The target is a DUF1492 domain-containing protein.

Target sequence: MTTKEYLGQISRLNRMINNKLTEIAQLKDMAASISAPQNGERVQTTPNFDKIGTKYAKIDEMERKIDGMVDELVDKKEKIIQQIDSMEDENTYNILFARYIEKKTFEVIATEMKYSWRQVVRLHGTALKQFEKKYGEVYLNQ

Starting nanobody, numbered sequentially along the chain: QVQLQESGGGLVQPGGSLRLSCAASGTLADIFTIGWYRQAPGKERELVASINIFGTTYYAESVEGRFTISRDNVKNTLYLQMNSLKPEDTAMYYCRDRRSGSWGQGTQVTVSS

Predicted complex (target, then binder):
């Protein structure tokens, strides 16, 4: 993938994490809605599974699996952010951070950095080349 | 805005050690990435080390293995431990919020016999 596509993964990973966090919230709502039996429910003679206990165990298993998926997505996102943090050129760092982490437009970046829009576009191209020189081996052959 | 104040500089012999401090007026953990920079006479400021909110560190090649950045959120202070100091480490040292921090007065480190 290209350098721009690699850095653009931060936005995609954010959406995937948010989707998984929504799934966890839905599972917690399901667990909270499970009703206890009303009347002497603990007099059942079968020793296997309480239908309520089996349902709680299934929801808990699903939550743990989704938690693991979230951890993996967060780790991938943090790795890309750490690579941006390692850029020594201050213009490169600030442009990549503003563009790919803060998701700002070139117009907003130009105003904040006190450059013209055209200068920001040029500096962005230079920033991508510098990032590719340092980290291109991680993603260019994929 | 969190204000950062440098201290701990001084004169040290080659091979010696110094520990720089960076005290914050606000909550240090609110800064996404904090950097230590240095500027030698006649040279541009350069990033020496940084630490982000995840605790991940970066070191310039010239100081890797000799310098250690650390954060104490209880004392609200950032540290730069500088070991095996060389004459070329002589510079004014600054700590700064990397995204938006202004430059302070810095703290002078001088490595001389």

None of these binders was made or assayed, so all structures and outcomes are predictions.

Q: Is the effect of R99G on affinity enhancing, neutral or detrimental, relative to the reference (the best binder so far, here the starting one)?

A: Strongly detrimental, by prediction. In the binder's CDR3 loop, R99 lies against target Y93 and F97, hydrogen-bonds to N94 and forms a salt bridge with E102, though it also sits near the target's positive K104. Glycine has no side chain to make these contacts, and the variant cannot be placed reliably on the target.

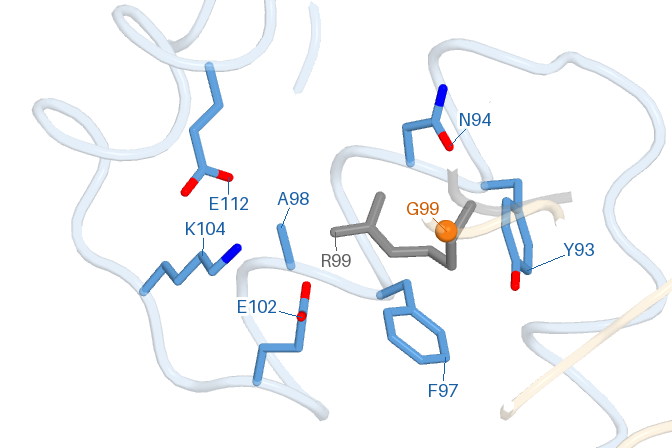
R99G beside target Y93, N94, F97 and E102, with the old side chain gray, the new residue orange and the target's residues blue. Here and below, any dashes link polar atoms that lie close in one sampled model; some don't hold up in repeat predictions, and the text doesn't count them.

Q: How does the Y58N variant bind compared with the reference?

A: It is predicted to bind much more tightly. In CDR2, Y58 rests on target S86 and E88 and hydrogen-bonds to E88, whereas asparagine makes no lasting contact. Elsewhere, binder N52 and F54 pick up target Q82, and binder R98 gains a salt bridge to target D85, while binder Y37 leaves target E90. Removing the bulky ring may let the binder settle more favorably. Y58N joins the reference.

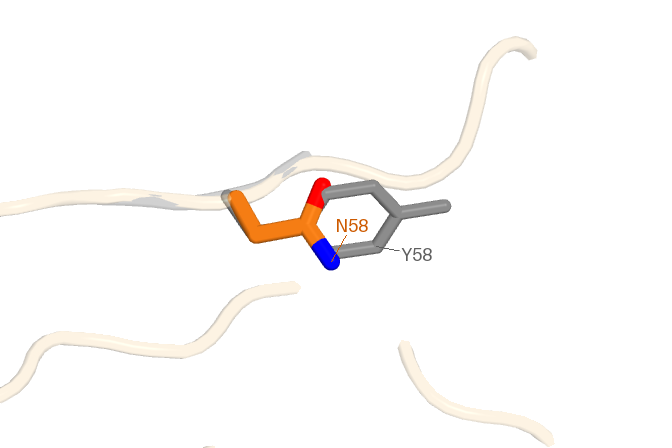
Y58N, with the old binder laid onto the new pose and no target residue near enough to draw.

Q: Would T33N hurt how this binder sticks to the target?

A: Yes, it is predicted to hurt badly. In CDR1, T33 hydrogen-bonds to target D85. Asparagine does too, and also bonds to and leans on target Y93. However, binder N52 and F54 lose target Q82, and binder R98 loses its salt bridge to target D85. The local gain seems to cost more elsewhere.

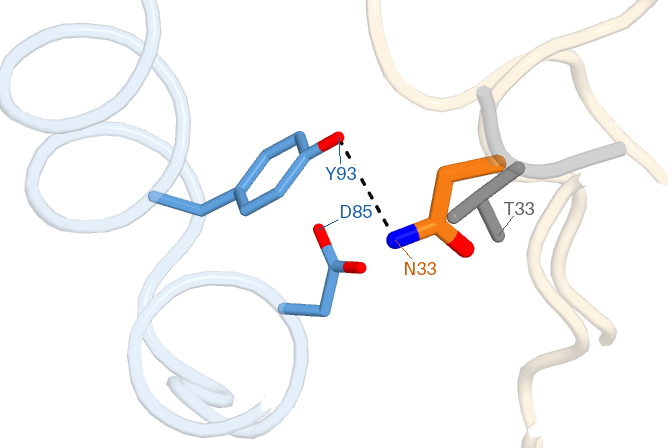
T33N with target D85 and Y93.

Q: Would the T56N variant outcompete the reference for the target?

A: Plausibly not; they are predicted to be about evenly matched. Threonine and asparagine are both small and polar, and either one at this CDR2 position hydrogen-bonds to target Q82. Asparagine adds some packing against Q82 without clear benefit, so the reference keeps T56.

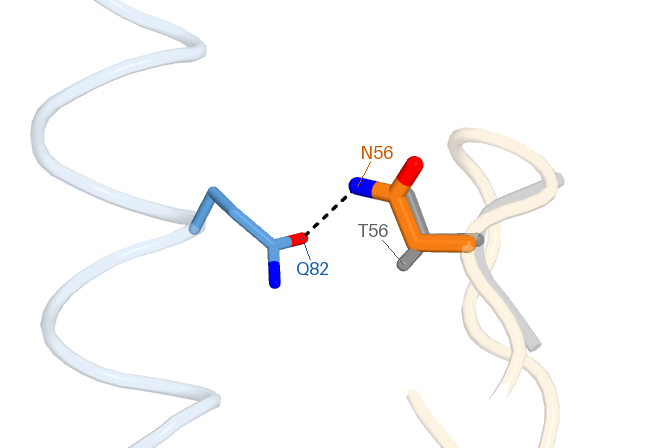
T56N with target Q82.

Q: Should F32H go into the affinity-maturation round at this step?

A: No; it is expected to undermine binding. In CDR1, F32 covers a hydrophobic patch formed by target I81 and F97. The smaller, more polar histidine finds no stable contact here, and the binder's CDR2 also loses its hydrogen bonds to target Q82.

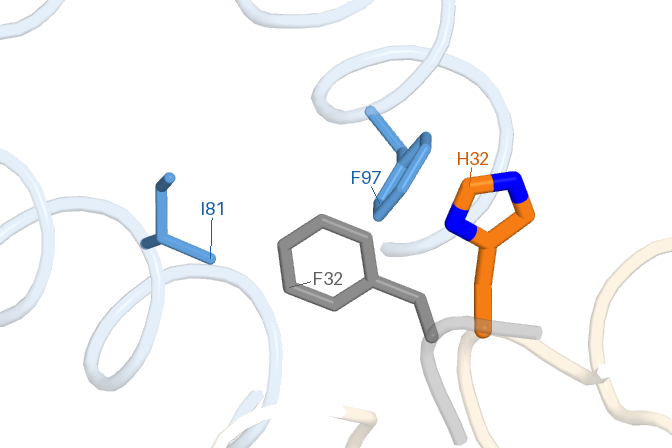
F32H with target I81 and F97.

Q: Is the effect of F54V on affinity enhancing, neutral or detrimental?

A: Detrimental, by a large predicted margin. The ring of F54 in CDR2 spans target E78, I81 and Q82 along a helix, while valine reaches only Q82. Hydrogen bonds from binder N52 and T56 disappear too. Hydrophobic character alone appears insufficient without the ring's reach.

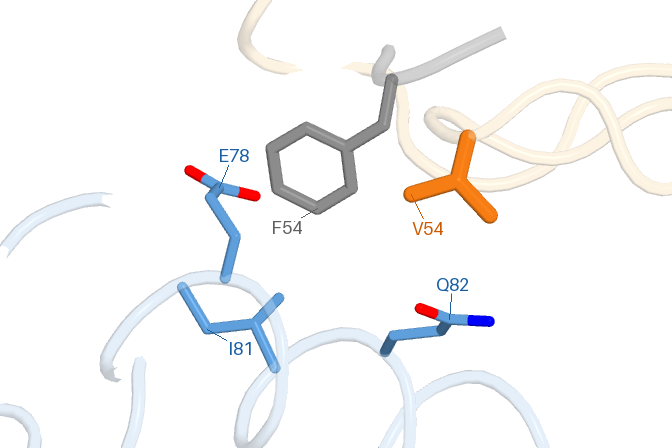
F54V with target E78, I81 and Q82.

Q: How does the R99K variant bind compared with the reference?

A: It is predicted to bind far more weakly. Lysine preserves the packing on target F97 and the salt bridge to E102, but drops the hydrogen bond to N94. The binder's CDR2 hydrogen bonds to target Q82 also go. Since the charge is unchanged, the likely difference is arginine's flat guanidinium group, which can engage several partners at once.

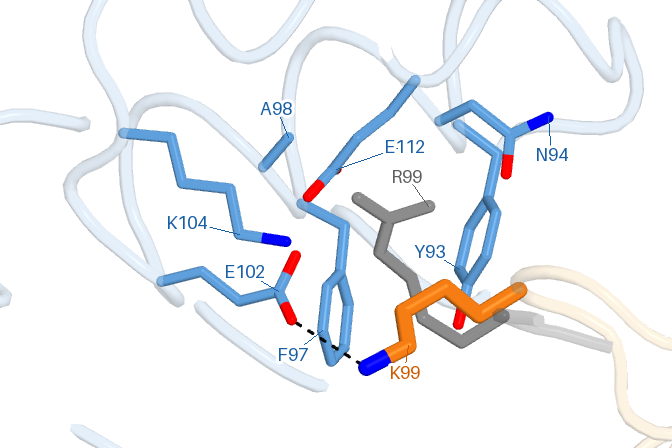
R99K with target Y93, N94, F97, E102 and K104.

Q: Would F54R hurt the binder's hold on the target?

A: Yes, severely, according to the prediction. Arginine might look like a good partner for target E78, but it replaces the ring that lies across E78, I81 and Q82. The variant has no dependable modelled pose, so lost packing is only a possible explanation.

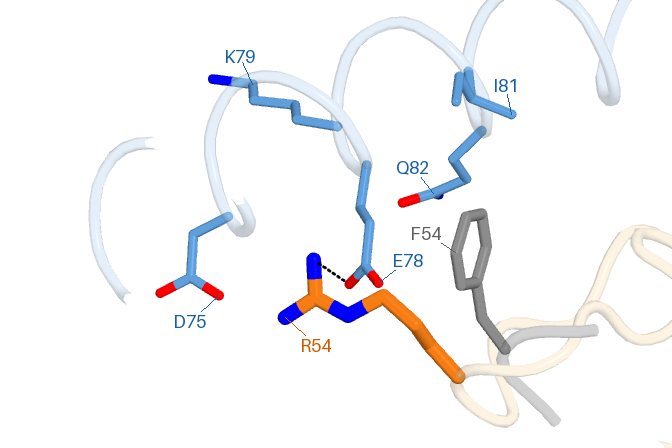
F54R with target D75, E78, K79, I81 and Q82.

Q: Would the S100L variant outcompete the reference?

A: Yes, it is expected to. In CDR3, S100 has no regular partner, while leucine reaches target N94, E112 and M113. Its nonpolar side chain plausibly suits the methionine and the carbon portions of the polar residues. Binder Y37 also regains target E90, although binder F54 slips off target I81 and binder R98 gives up its salt bridge to target D85. The reference now carries Y58N/S100L.

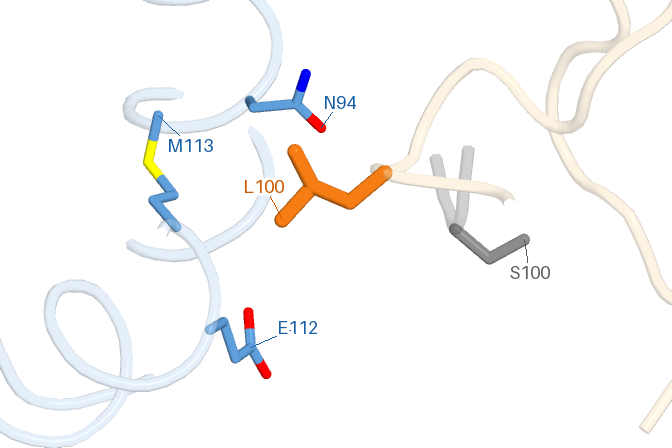
S100L with target N94, E112 and M113.

Q: Should R98Y go into the affinity-maturation round?

A: No; it is predicted to weaken binding greatly. In CDR3, R98 hydrogen-bonds to the target backbone at D85, M87 and E88, pairs with E90 and lies against Y93. Tyrosine offers a ring, but neither the charge nor the spread of hydrogen-bond donors. That may be why no convincing bound arrangement emerges.

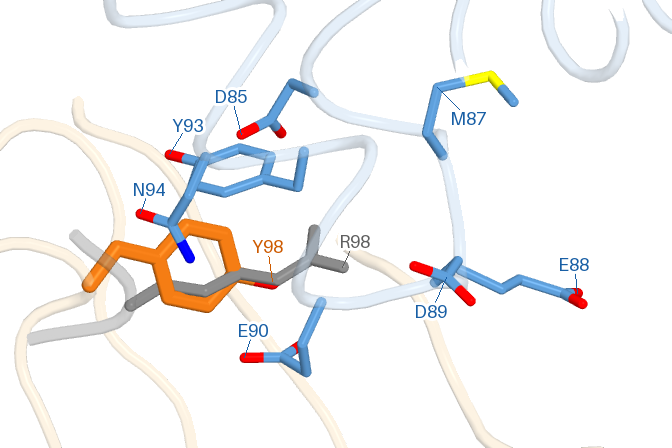
R98Y, with the variant laid onto the earlier design's pose, near target D85, M87, E88, E90 and Y93.

Q: Is the effect of F32H/T33N on affinity enhancing, neutral or detrimental?

A: Enhancing, by prediction. Binder H32 gives up phenylalanine's contact with target I81, keeps F97, and both touches and hydrogen-bonds to D85. Binder N33 bonds to the backbone of target D85 and rests on Y93. The binder's CDR2 keeps its hold on target Q82.

Each mutation lost on its own, so the two may cooperate by sharing out the polar groups of target D85. S100L was absent from those earlier steps, however, and may contribute. The reference becomes F32H/T33N/Y58N/S100L.

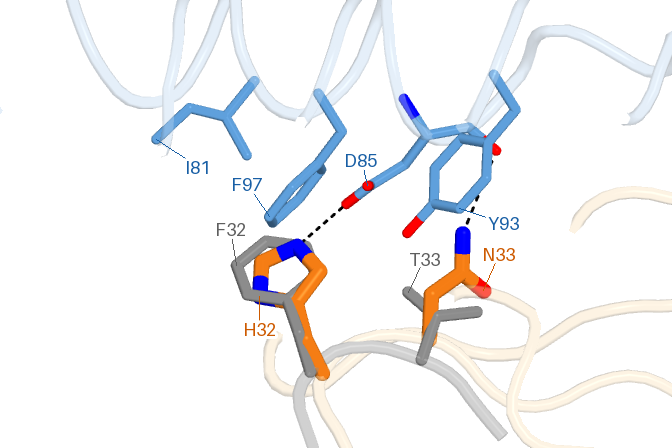
F32H/T33N with target I81, D85, Y93 and F97.

Q: How does the L100N variant bind compared with the reference?

A: Its computed binding is weaker. Binder L100 nestles against target N94, E112 and M113, and its backbone hydrogen-bonds to N94. Asparagine is similar in size but polar, and sustains none of this. Together with the serine comparison, this suggests that the site rewards nonpolar bulk.

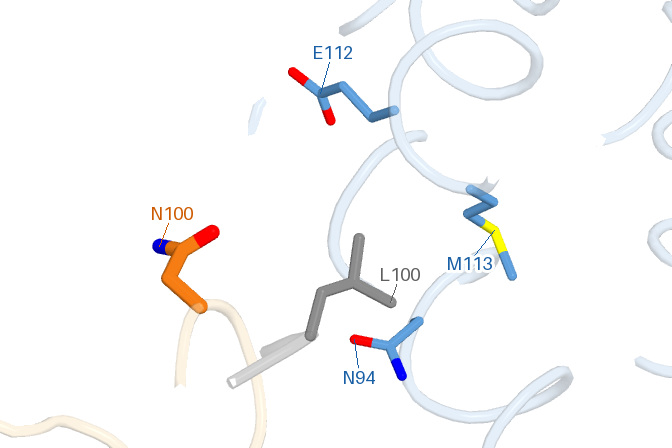
L100N with target N94, E112 and M113.

Q: Would R96M/L100P hurt how the binder sticks?

A: Yes, it is predicted to hurt a great deal. In CDR3, methionine removes the salt bridge from binder R96 to target E90. Proline only grazes target N94, abandons E112 and M113, and lacks leucine's backbone hydrogen bond. It also restricts the loop's shape. Either mutation could be costly, and this step cannot separate them.

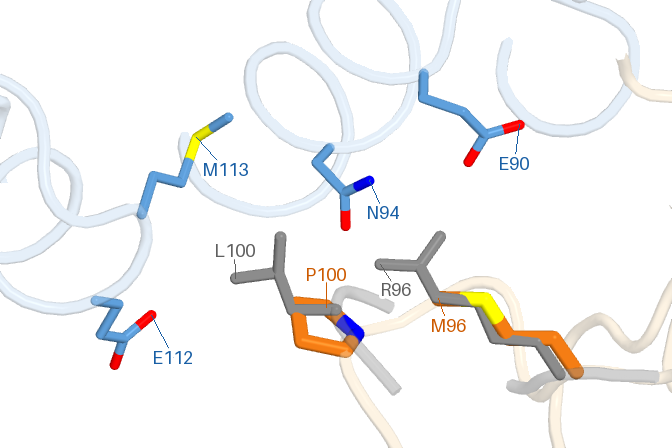
R96M/L100P with target E90, N94, E112 and M113.

Q: Would the H32F/N58Y variant outcompete the reference?

A: No, it is expected to lose by a wide margin. Both starting residues recover their old contacts: binder F32 with target I81 and F97, and binder Y58 with target S86 and E88. Meanwhile, the histidine's bond to target D85 goes, binder N33 leaves that residue's backbone, and binder N52 and F54 lose target Q82. This agrees with the earlier steps, though neither reversal can be blamed alone.

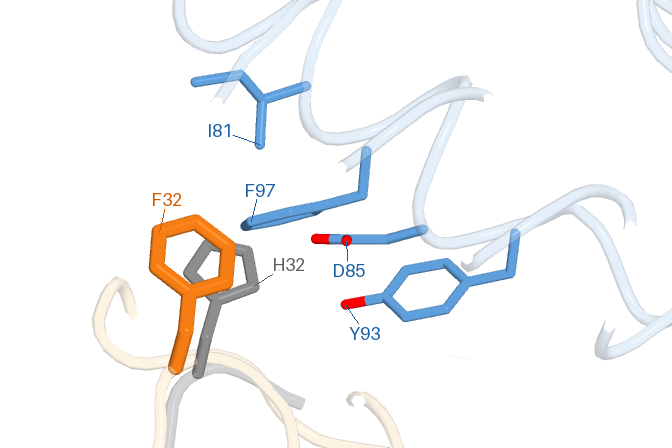
H32F with target I81, D85, Y93 and F97.

Q: Should H32V go into the affinity-maturation round?

A: No; it lowers the predicted affinity. Valine still touches target F97, but its side chain cannot hydrogen-bond to D85. Once more, binder N33 shifts off the backbone of target D85, and binder N52 and F54 release target Q82. With N33 beside it, histidine appears to help hold this polar network in place.

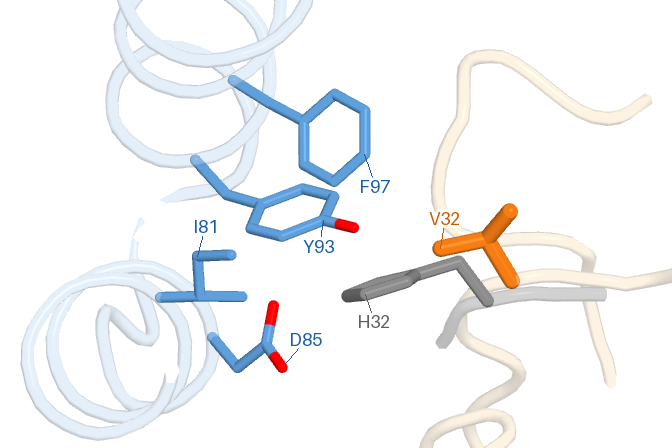
H32V with target I81, D85, Y93 and F97.

Q: Is the effect of F54L/R96Y on affinity enhancing, neutral or detrimental?

A: It is computed to be highly detrimental. Leucine replaces the ring that covers target E78 and Q82, and tyrosine removes the charge that pairs with target E90. The variant's position on the target is too uncertain to read new contacts from, and the loss cannot be assigned to either mutation.

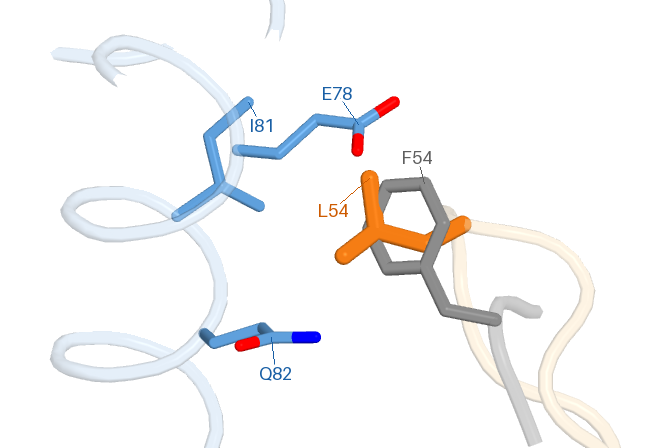
F54L with target E78, I81 and Q82.

The best design overall carries F32H/T33N/Y58N/S100L. It is predicted to bind far better than the starting nanobody, and its interface is modelled with confidence.

Final sequence: QVQLQESGGGLVQPGGSLRLSCAASGTLADIHNIGWYRQAPGKERELVASINIFGTTNYAESVEGRFTISRDNVKNTLYLQMNSLKPEDTAMYYCRDRRLGSWGQGTQVTVSS

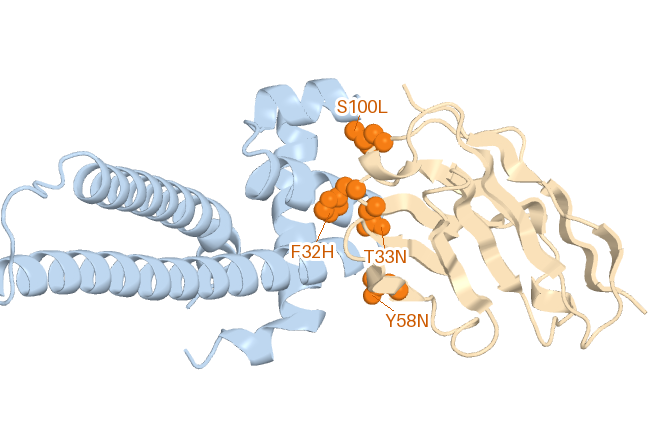
The whole final complex, with the target pale blue, the binder pale orange and the side chains that differ from the start as orange spheres.

Against this target, the predictions favor an arginine-rich CDR3 facing the acidic residues. Binder R98 ties the target backbone at D85 and M87 to E90, and binder R99 reaches target N94, F97, E102 and E112, a role that even lysine fills poorly. Binder R96 also pairs with target E90, though it was changed only alongside other mutations. At binder position 100, leucine against target M113 is favored over polar serine or asparagine.

In CDR2, the predictions favor the aromatic ring of F54 over valine or arginine, small polar residues at 52 and 56 to bond with target Q82, and asparagine over bulky tyrosine at 58. In CDR1, they favor H32 and N33 together around target D85, and disfavor either one introduced singly.

The changes to avoid are replacing those arginines, giving up the ring at binder position 54, and adding a local contact at the expense of the wider interface. Many of the variants with weaker predicted binding loosen CDR2 from target Q82, even when the mutation lies in another loop.